Notebook: substitutions in an 80-residue minibinder against TES1_1155

Target: the archaeal DNA-binding protein TES1_1155, MAEDIEEIRKRKLMELQRRLAEQQKAEEEAARQQAELEAQIQAILRRILTPEARERLARVKLVRPELAQQVELILVQLYQTGQIREKIDDMKLKKILAQIDARTRREFRIKW
Starting binder, the first template: MMTVREEVAEILRRLAERLGGEAEVDFELDGDTFRVSFRRPPSDELRFLVQALILLLILATSEEERRRALREFRRAYVDR

Structure prediction before any mutation:
């Protein structure tokens, strides 16, 4: 008995469709997890930044997203450990942004 | 009692020991600006914690607040 070439093609097509569906499901789950994380971060920032500071960070995120993300993650960590005692105003956020920006520029000082 | 500068140096030393590095502290206080130098490339975790420490010092507006921030940071990340 010889196997039908059409049956072999159908098996390969079904396997490809299964793999594509699995890839799409994984992508959808990752996107949902990212959205949930971002919502949690923004809820924390609303609690710890004044409106003016939040607006500044949002503007920075549009132009320098990696800098903004660094600052967001550090602030979230400090909030979660109870280290932030009062809302951070715009002046303090400007100083934080400047300090973190200077440290991401390896050209200033690198000692090993 | 230890100065803020001395306390920061001790915290950095202990963090570097725990996280597998060595930090050389060049601590410059120009207003509220702090700089820290690393003798070797720090791990991502050490870099993150050093940045967190610096931000806490920026948030503090008095010597008393700085000392409190250092005690709480040490308790959260260094001693436990």
């Amino acid at each position: 008995m010889a196997e039908d070439i059409e049956e072999i093609r159908k098996r390969k097509l079904m396997e490809l469709q299964r793999r594509l569906a699995e890839q799409q499901k994984a992508e959808e789950e990752a996107a949902r997890q990212q959205a949930e994380l971002e919502a949690q971060i923004q809820a924390i920032l609303r609690r710890i930044l004044t409106p003016e500071a939040r607006e500044r960070l949002a503007r920075v995120k549009l132009v320098r997203p990696e800098l903004a993300q660094q600052v967001e993650l550090i602030l979230v960590q400090l909030y979660q450990t109870g280290q932030i005692r009062e809302k951070i105003d715009d002046m303090k956020l400007k100083k934080i942004l400047a300090q973190i920006d200077a440290r991401t520029r390896r050209e200033f000082r690198i000692k090993w | 009692m230890m100065t803020v500068r001395e306390e920061v140096a001790e915290i950095l030393r202990r963090l570097a020991e725990r996280l597998g590095g060595e930090a050389e502290v060049d601590f410059e206080l120009d207003g509220d600006t702090f700089r820290v130098s690393f003798r070797r490339p720090p791990s991502d975790e050490l870099r993150f914690l050093v940045q967190a420490l610096i931000l806490l010092l920026i948030l503090a507006t008095s010597e008393e607040e700085r000392r409190r921030a250092l005690r709480e940071f040490r308790r959260a990340y260094v001693d436990r």
All structures and binding outcomes below were computed from models; none has been tested at the bench.

Trial 1. The substitution was F48I, in helix 2 of the binder. F48 had lain against L73, I74 and Q77 of the target. With F48I in place, the binder was predicted to underperform the template, which stayed as it was. I48 made only light contact with the same three target residues, and binder Y77 lost its hydrogen bond to target Q77. Isoleucine is smaller than phenylalanine and has no aromatic ring, so it probably covered less of this patch.

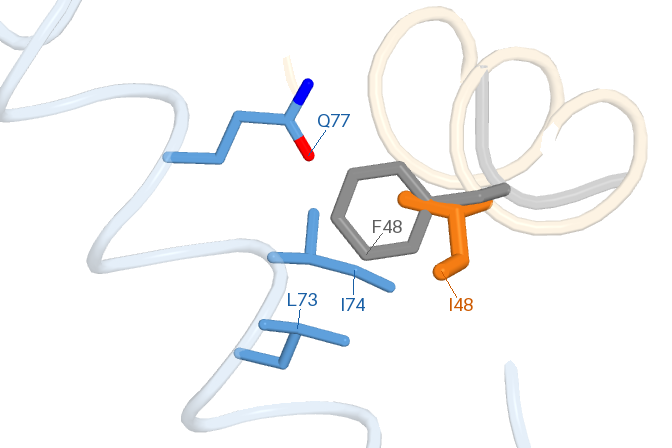
Close-up of F48I, with the old side chain in gray, the new one in orange and target residues L73, I74 and Q77 in blue. Throughout, dashed lines are the polar contacts of just the one model drawn; only those that persist from model to model count as bonds in the text.

Trial 2. Two substitutions were made together in helix 2, L55I and L59P. L55 had nestled among target I74, I96 and I100; L59 had touched target I88, and its backbone had hydrogen-bonded to K92. L55I plus L59P in the binder: predicted to weaken binding to the target. The template was kept. I55 held its three contacts and added L78, while P59 rested on K92 without the backbone hydrogen bond, and the whole pose shifted. Proline fits poorly inside a helix, which may have contributed, but the pair could not be separated here.

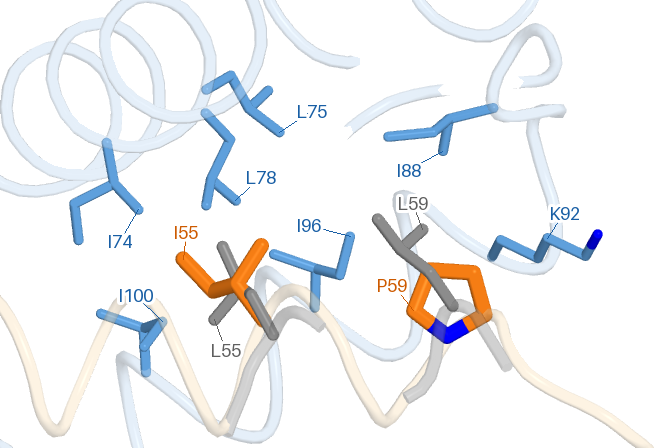
Close-up of L55I and L59P, with target residues I74, L75, L78, I88, K92, I96 and I100.

Trial 3. The substitution was R39Q, in a binder loop. R39 had no lasting contact with the target. R39Q was flagged as probably indistinguishable from the template in binding, and it was not carried forward. Q39 made no lasting contact either. A charge was removed, but apparently too far from the target to matter.

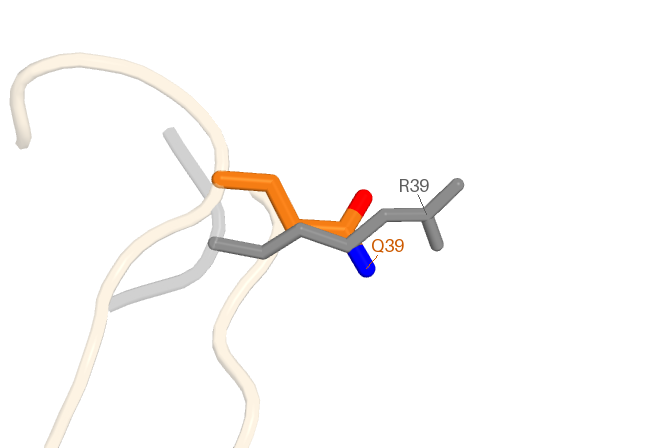
Close-up of R39Q, with the old binder laid onto the new pose and no target residue close enough to be drawn.

Trial 4. The substitution was Q51N, in helix 2. Q51 had rested against target I74 and I100. Here Q51N was predicted to raise binding, and it became part of the template. N51 hydrogen-bonded to target Q70 and R103 while still touching I100. Nearby, binder L55 exchanged its contact with I100 for contacts with L75 and L78. The likely reason is that the shorter amide found polar partners on the target that the longer one had not.

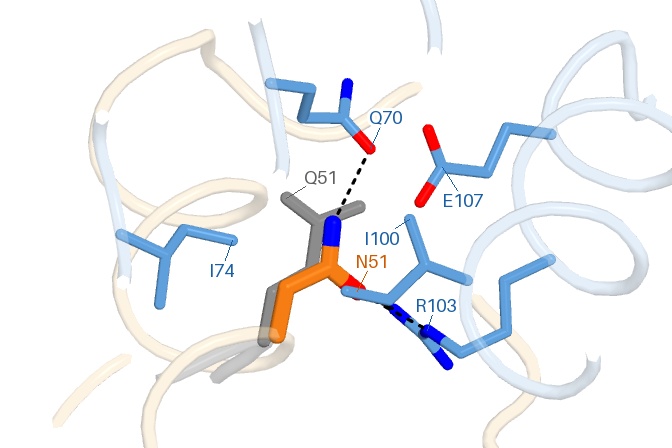
Close-up of Q51N, with target residues Q70, I74, I100, R103 and E107.

Trial 5. The substitution was F38D, in a binder loop. F38 had only brushed target E107. The F38D variant, modelled in complex with the target, was seemingly no different as a binder, and the template did not change. D38 had no lasting contact. The pose shifted, and binder D26 formed a salt bridge with target R106. That new charge pairing may have made up for the lost aromatic side chain.

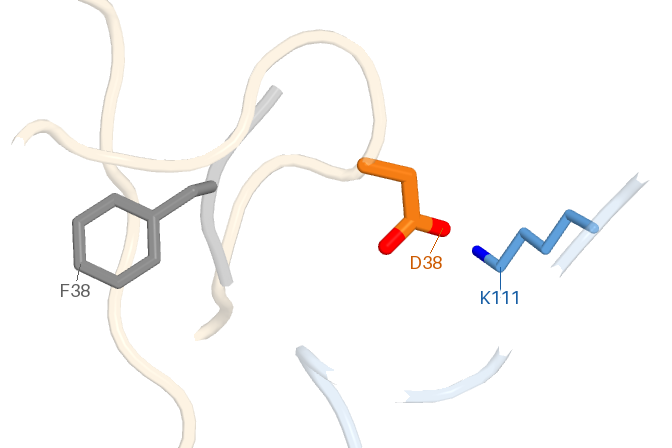
Close-up of F38D, with the old binder laid onto the new pose and target residue K111 drawn.

Trial 6. The substitution was N51L, at the helix 2 position altered in trial 4. N51 had hydrogen-bonded to target Q70 and R103 and touched I100. The modelled complex suggested that N51L, versus the template, loosened binding by a large margin; N51 was retained. L51 lay against target I74 and R103, and binder L55 moved back to I100, giving up L75 and L78. Leucine cannot hydrogen-bond through its side chain, so the polar partners were probably left unsatisfied.

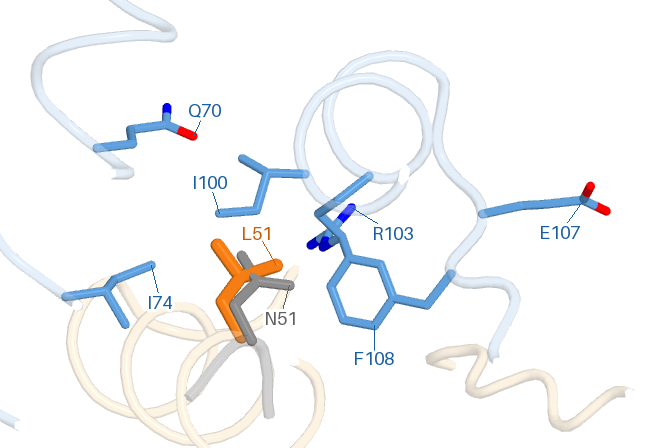
Close-up of N51L, with target residues Q70, I74, I100, R103, E107 and F108.

Trial 7. Two substitutions were made together: F38H in a loop and A52K in helix 2. F38 had brushed target E107, and A52 had lightly touched I74 and L78. With F38H and A52K in place, the binder was predicted to fall short of the template, which was kept. H38 hydrogen-bonded to target R103, and K52 reached I74, L78 and Q77, the last through a hydrogen bond. The pose shifted, however: F48 lost L73, L55 lost L78, and Y77 lost its hydrogen bond to Q77. The new contacts may not have repaid those losses; which substitution was responsible remained open.

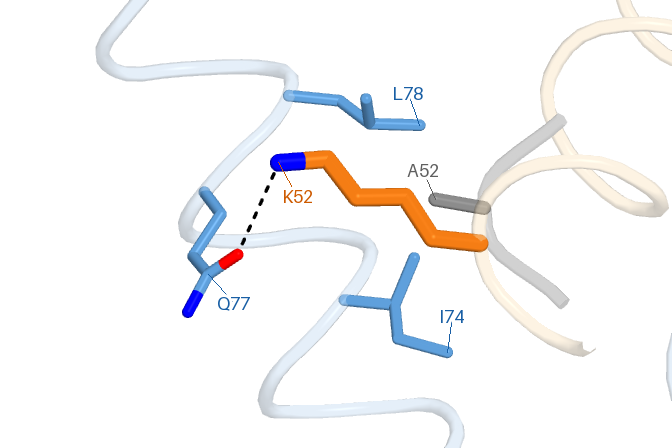
Close-up of A52K, with target residues I74, Q77 and L78.

Trial 8. Two substitutions were made together: F34Y in a loop and A76I in helix 3. The backbone of F34 had hydrogen-bonded to target Q99, and A76 had made slight contact with Q83. F34Y plus A76I in the binder: predicted to strengthen binding to the target. Both were carried forward. I76 now sat firmly against Q83, whereas Y34 showed no lasting contact in this model. The larger apolar side chain at 76 is a plausible source of the gain, but the pair was not separated.

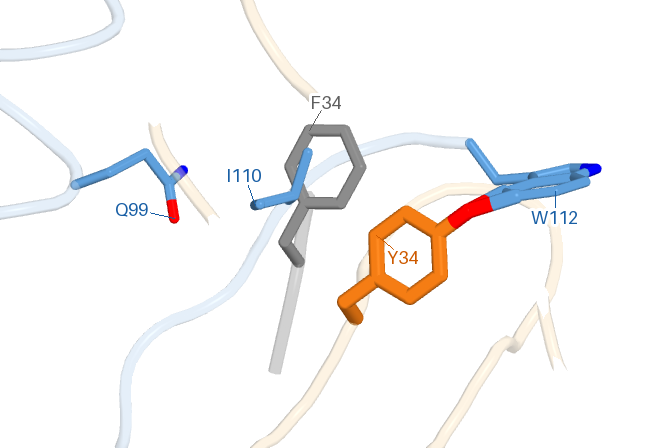
Close-up of F34Y, with target residues Q99, I110 and W112.

Trial 9. The substitution was I58V, in helix 2. I58 had lain against target K95, I96 and Q99. I58V was flagged as probably on a par with the template in binding, and I58 stayed. V58 kept K95 and I96 but not Q99; binder L59 gained I96, and L55 lost L78. Valine is only slightly smaller and equally apolar, which fits so small an effect.

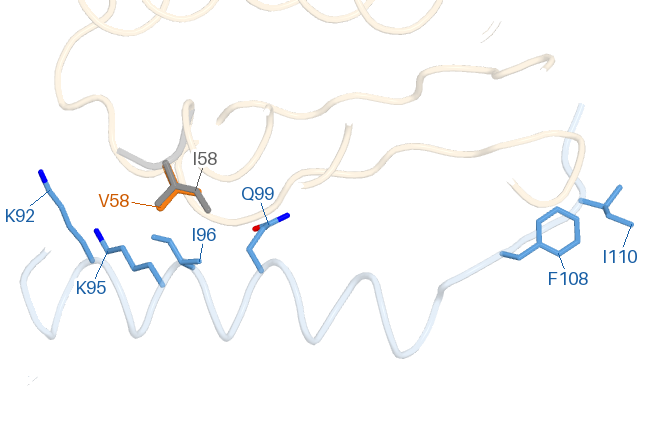
Close-up of I58V, with target residues K92, K95, I96, Q99, F108 and I110.

Trial 10. The substitution was I54F, in helix 2. I54 had no lasting contact with the target in the current template. Here I54F was predicted to keep binding steady, and it was not carried forward. F54 did come to rest on target R103. The contacts do not show why this extra touch brought no predicted benefit.

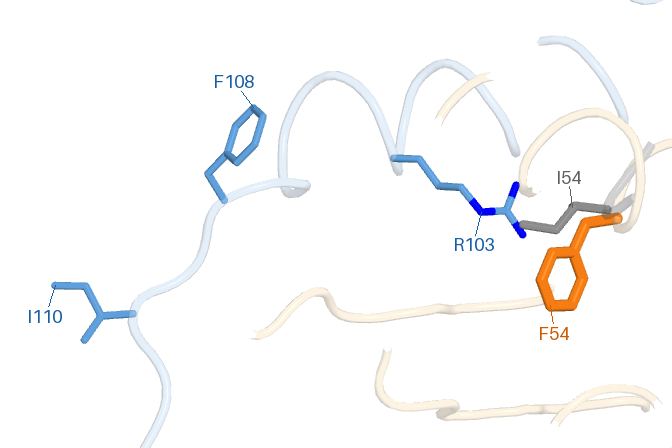
Close-up of I54F, with target residues R103, F108 and I110.

Trial 11. Two substitutions were made together: L55A in helix 2 and F73G in helix 3. L55 had been in contact with target I74, L75, L78 and I96, and F73 had lightly touched Q83. The variant carrying L55A and F73G, modelled in complex with the target, was seemingly a far weaker binder, and the template was kept. Neither new residue could be placed reliably against the target. Both changes strip away apolar bulk, which probably hurt, though their shares cannot be told apart.

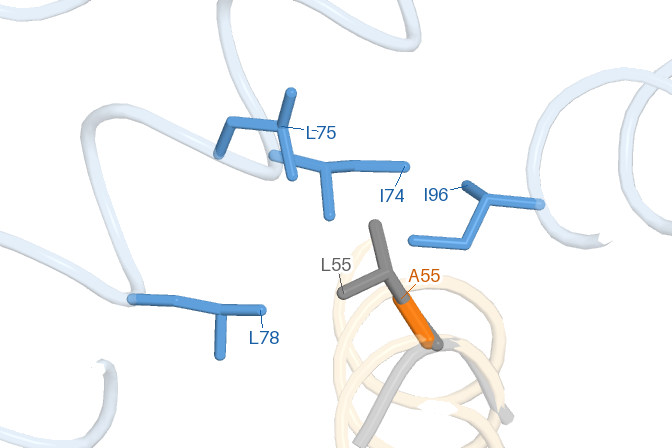
Close-up of L55A, with target residues I74, L75, L78 and I96.

Trial 12. Two loop substitutions were made together, T33I and S37R. Neither T33 nor S37 had lasting contact with the target. The modelled complex suggested that T33I and S37R, versus the template, did not change binding to the target, and neither was adopted. I33 grazed target Q99, R37 grazed R103, and binder R68 came to lie against R85. Such light new contacts, some of them between like charges, would be expected to add little.

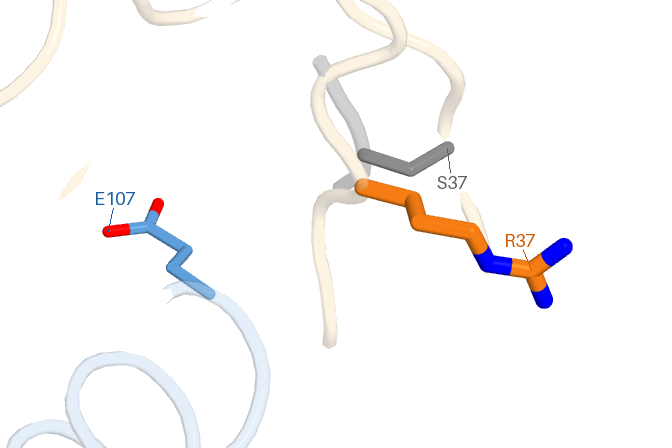
Close-up of S37R, with target residue E107.

Trial 13. Two neighbouring loop substitutions were made together, D32V and T33R. Neither D32 nor T33 had lasting contact with the target in this template. With D32V and T33R in place, the binder was predicted to match the template, which stayed as it was. V32 and R33 had no lasting contact either, which is consistent with the flat result.

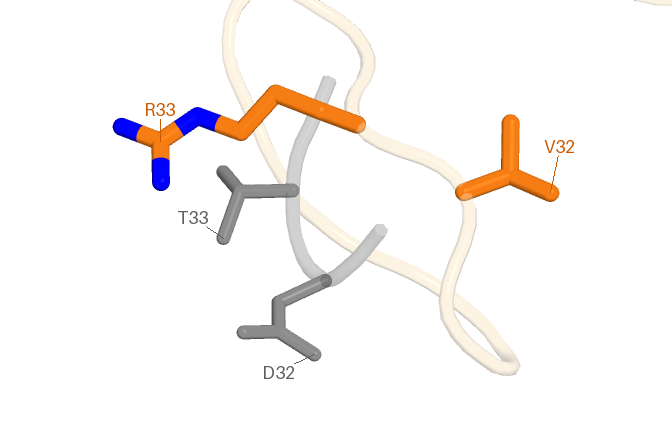
Close-up of D32V and T33R, with the old binder laid onto the new pose and no target residue close enough to be drawn.

Trial 14. The substitution was V4L, in helix 1. V4 had no lasting contact with the target. V4L in the binder: predicted to leave binding as it was, and V4 was kept. L4 also stayed clear of the target. One apolar residue had replaced another away from the main contacts, so little change would be expected.

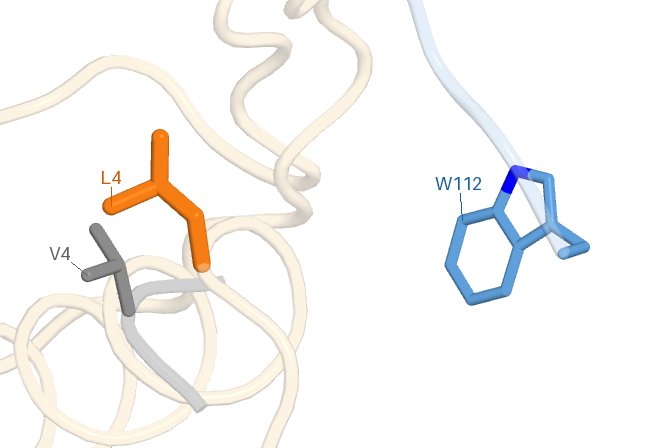
Close-up of V4L, with target residue W112.

Trial 15. Two substitutions were made together: F38P in a loop and A52K in helix 2. F38 had brushed target E107, and A52 had lightly touched I74 and L78. The pair was flagged as probably much looser than the template, which was kept. P38 had no lasting contact, while K52 again reached I74, L78 and Q77. The pose shifted, L55 traded L78 for I100, the salt bridge from binder E72 to target R85 was lost, and so was the hydrogen bond from Y77 to Q77. Losing those polar links probably contributed, but the blame cannot be divided between the two substitutions.

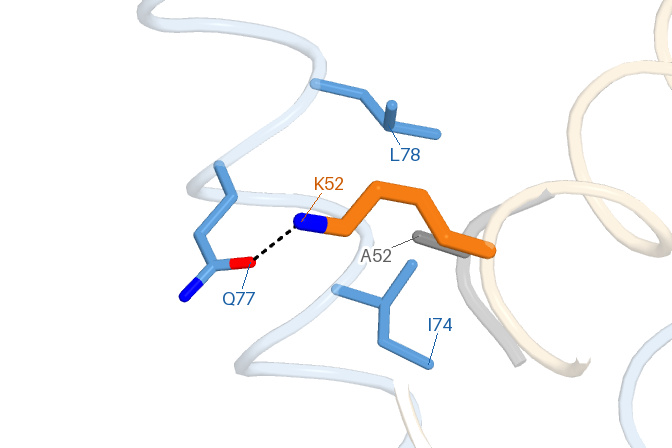
Close-up of A52K, with target residues I74, Q77 and L78.

Trial 16. The substitution was L55I, in helix 2, now without the L59P that accompanied it in trial 2. L55 had touched target I74, L75, L78 and I96. Here L55I was predicted to raise binding, and it joined the template. I55 kept I74, L78 and I96 but let go of L75, while binder D32 moved against target K95. Leucine and isoleucine are equally large and apolar, so a better fit of shape is possible, though the contacts do not prove it.

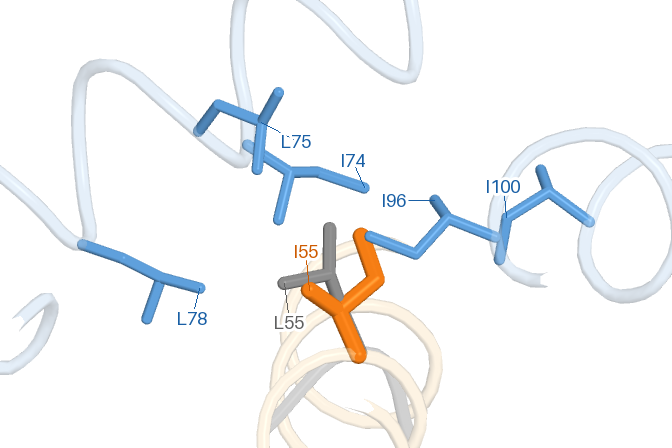
Close-up of L55I, with target residues I74, L75, L78, I96 and I100.

Trial 17. Two neighbouring loop substitutions were made together, Y34F and R35N. The backbone of Y34 had hydrogen-bonded to target Q99, and R35 had lain against R106 despite their like charges. The variant with Y34F and R35N, modelled in complex with the target, was seemingly no different as a binder, and neither was carried forward. F34 kept the backbone hydrogen bond, N35 only grazed Q99, and D32 lost K95. The retained backbone bond may help explain the steady result.

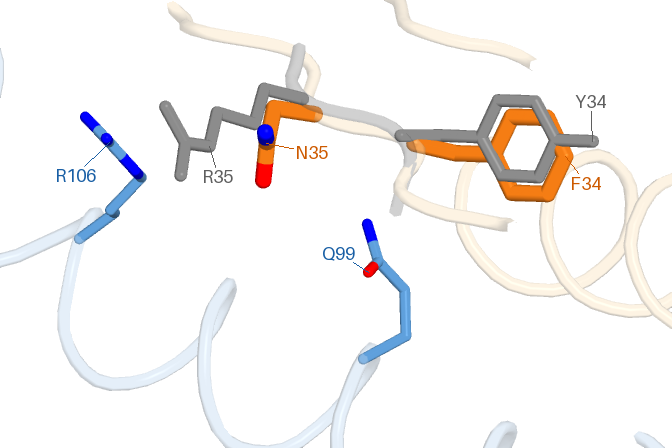
Close-up of R35N and Y34F, with target residues Q99 and R106.

Trial 18. The substitution was R35N alone. R35 had lain against target R106, like charge beside like charge. The modelled complex suggested that R35N, versus the template, did not change binding to the target, and R35 was kept. N35 hydrogen-bonded to R106. Relief from the charge repulsion may have been offset by the loss of the longer side chain's contact.

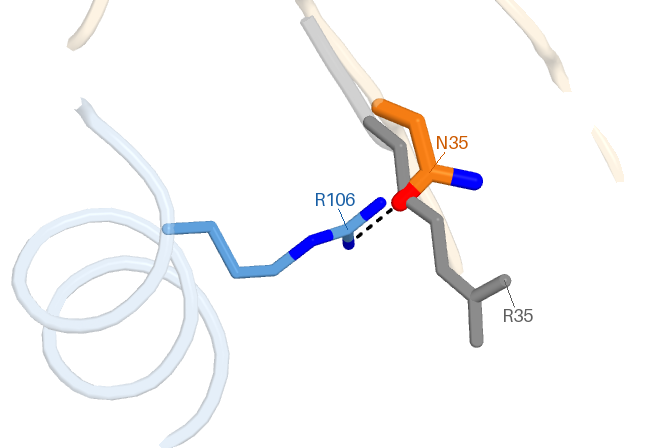
Close-up of R35N, with target residue R106.

The best design overall was therefore the template from trial 16, carrying F34Y, Q51N, L55I and A76I. It was predicted to bind far better than the starting binder.

Final binder: MMTVREEVAEILRRLAERLGGEAEVDFELDGDTYRVSFRRPPSDELRFLVNALIILLILATSEEERRRALREFRRIYVDR

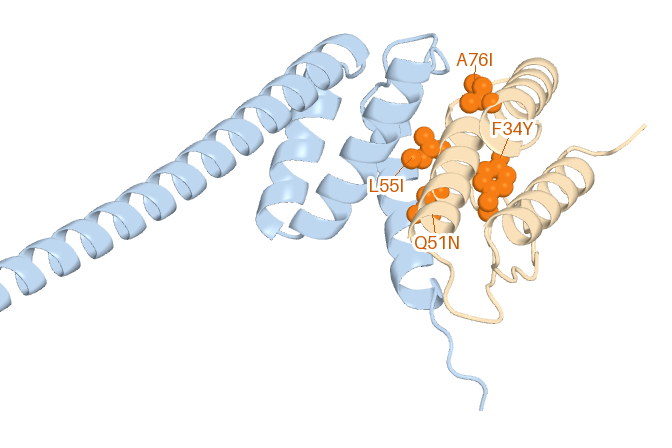
The whole final complex, with the target in pale blue, the binder in pale orange and the side chains that differ from the start as orange spheres.

What this target wants from a binder

The predictions favor a helix that presents apolar side chains to the target's own helices. At 48 they favor an aromatic residue against target L73, I74 and Q77; isoleucine was too little there. At 55 they favor a branched aliphatic, with isoleucine ahead of leucine, against I74, L78 and I96. Alanine at 55 was tried only alongside F73G, so its own cost is unknown. Position 58 needs an aliphatic residue beside K95 and I96, and valine served about as well as isoleucine.

Position 51 is different: it sits among polar partners as well as I100. Asparagine was favored over glutamine, and leucine was strongly disfavored. An apolar position is therefore not implied by apolar neighbours.

At 59, leucine touches target I88 and K92, and its backbone hydrogen-bonds to K92. Proline there is best avoided, with some doubt: it was tested only with L55I, which was favorable alone in a later template. Isoleucine at 76, against Q83, is a reasonable choice, although its gain arrived together with F34Y.

The target surface is rich in positive charge, and the final model answers it with binder D32 at K95 and E72 at R85. Binder R47 pairs instead with the acidic E107. Lysine at 52 looks risky, since both pairs containing it did worse, but each also changed F38; F38D alone was neutral. Position 35 accepted arginine or asparagine, and the changes tried at 4, 39 and 54, and in pairs at 32, 33 and 37, made little predicted difference. Effort is better spent on the helix 2 contacts than on those sites.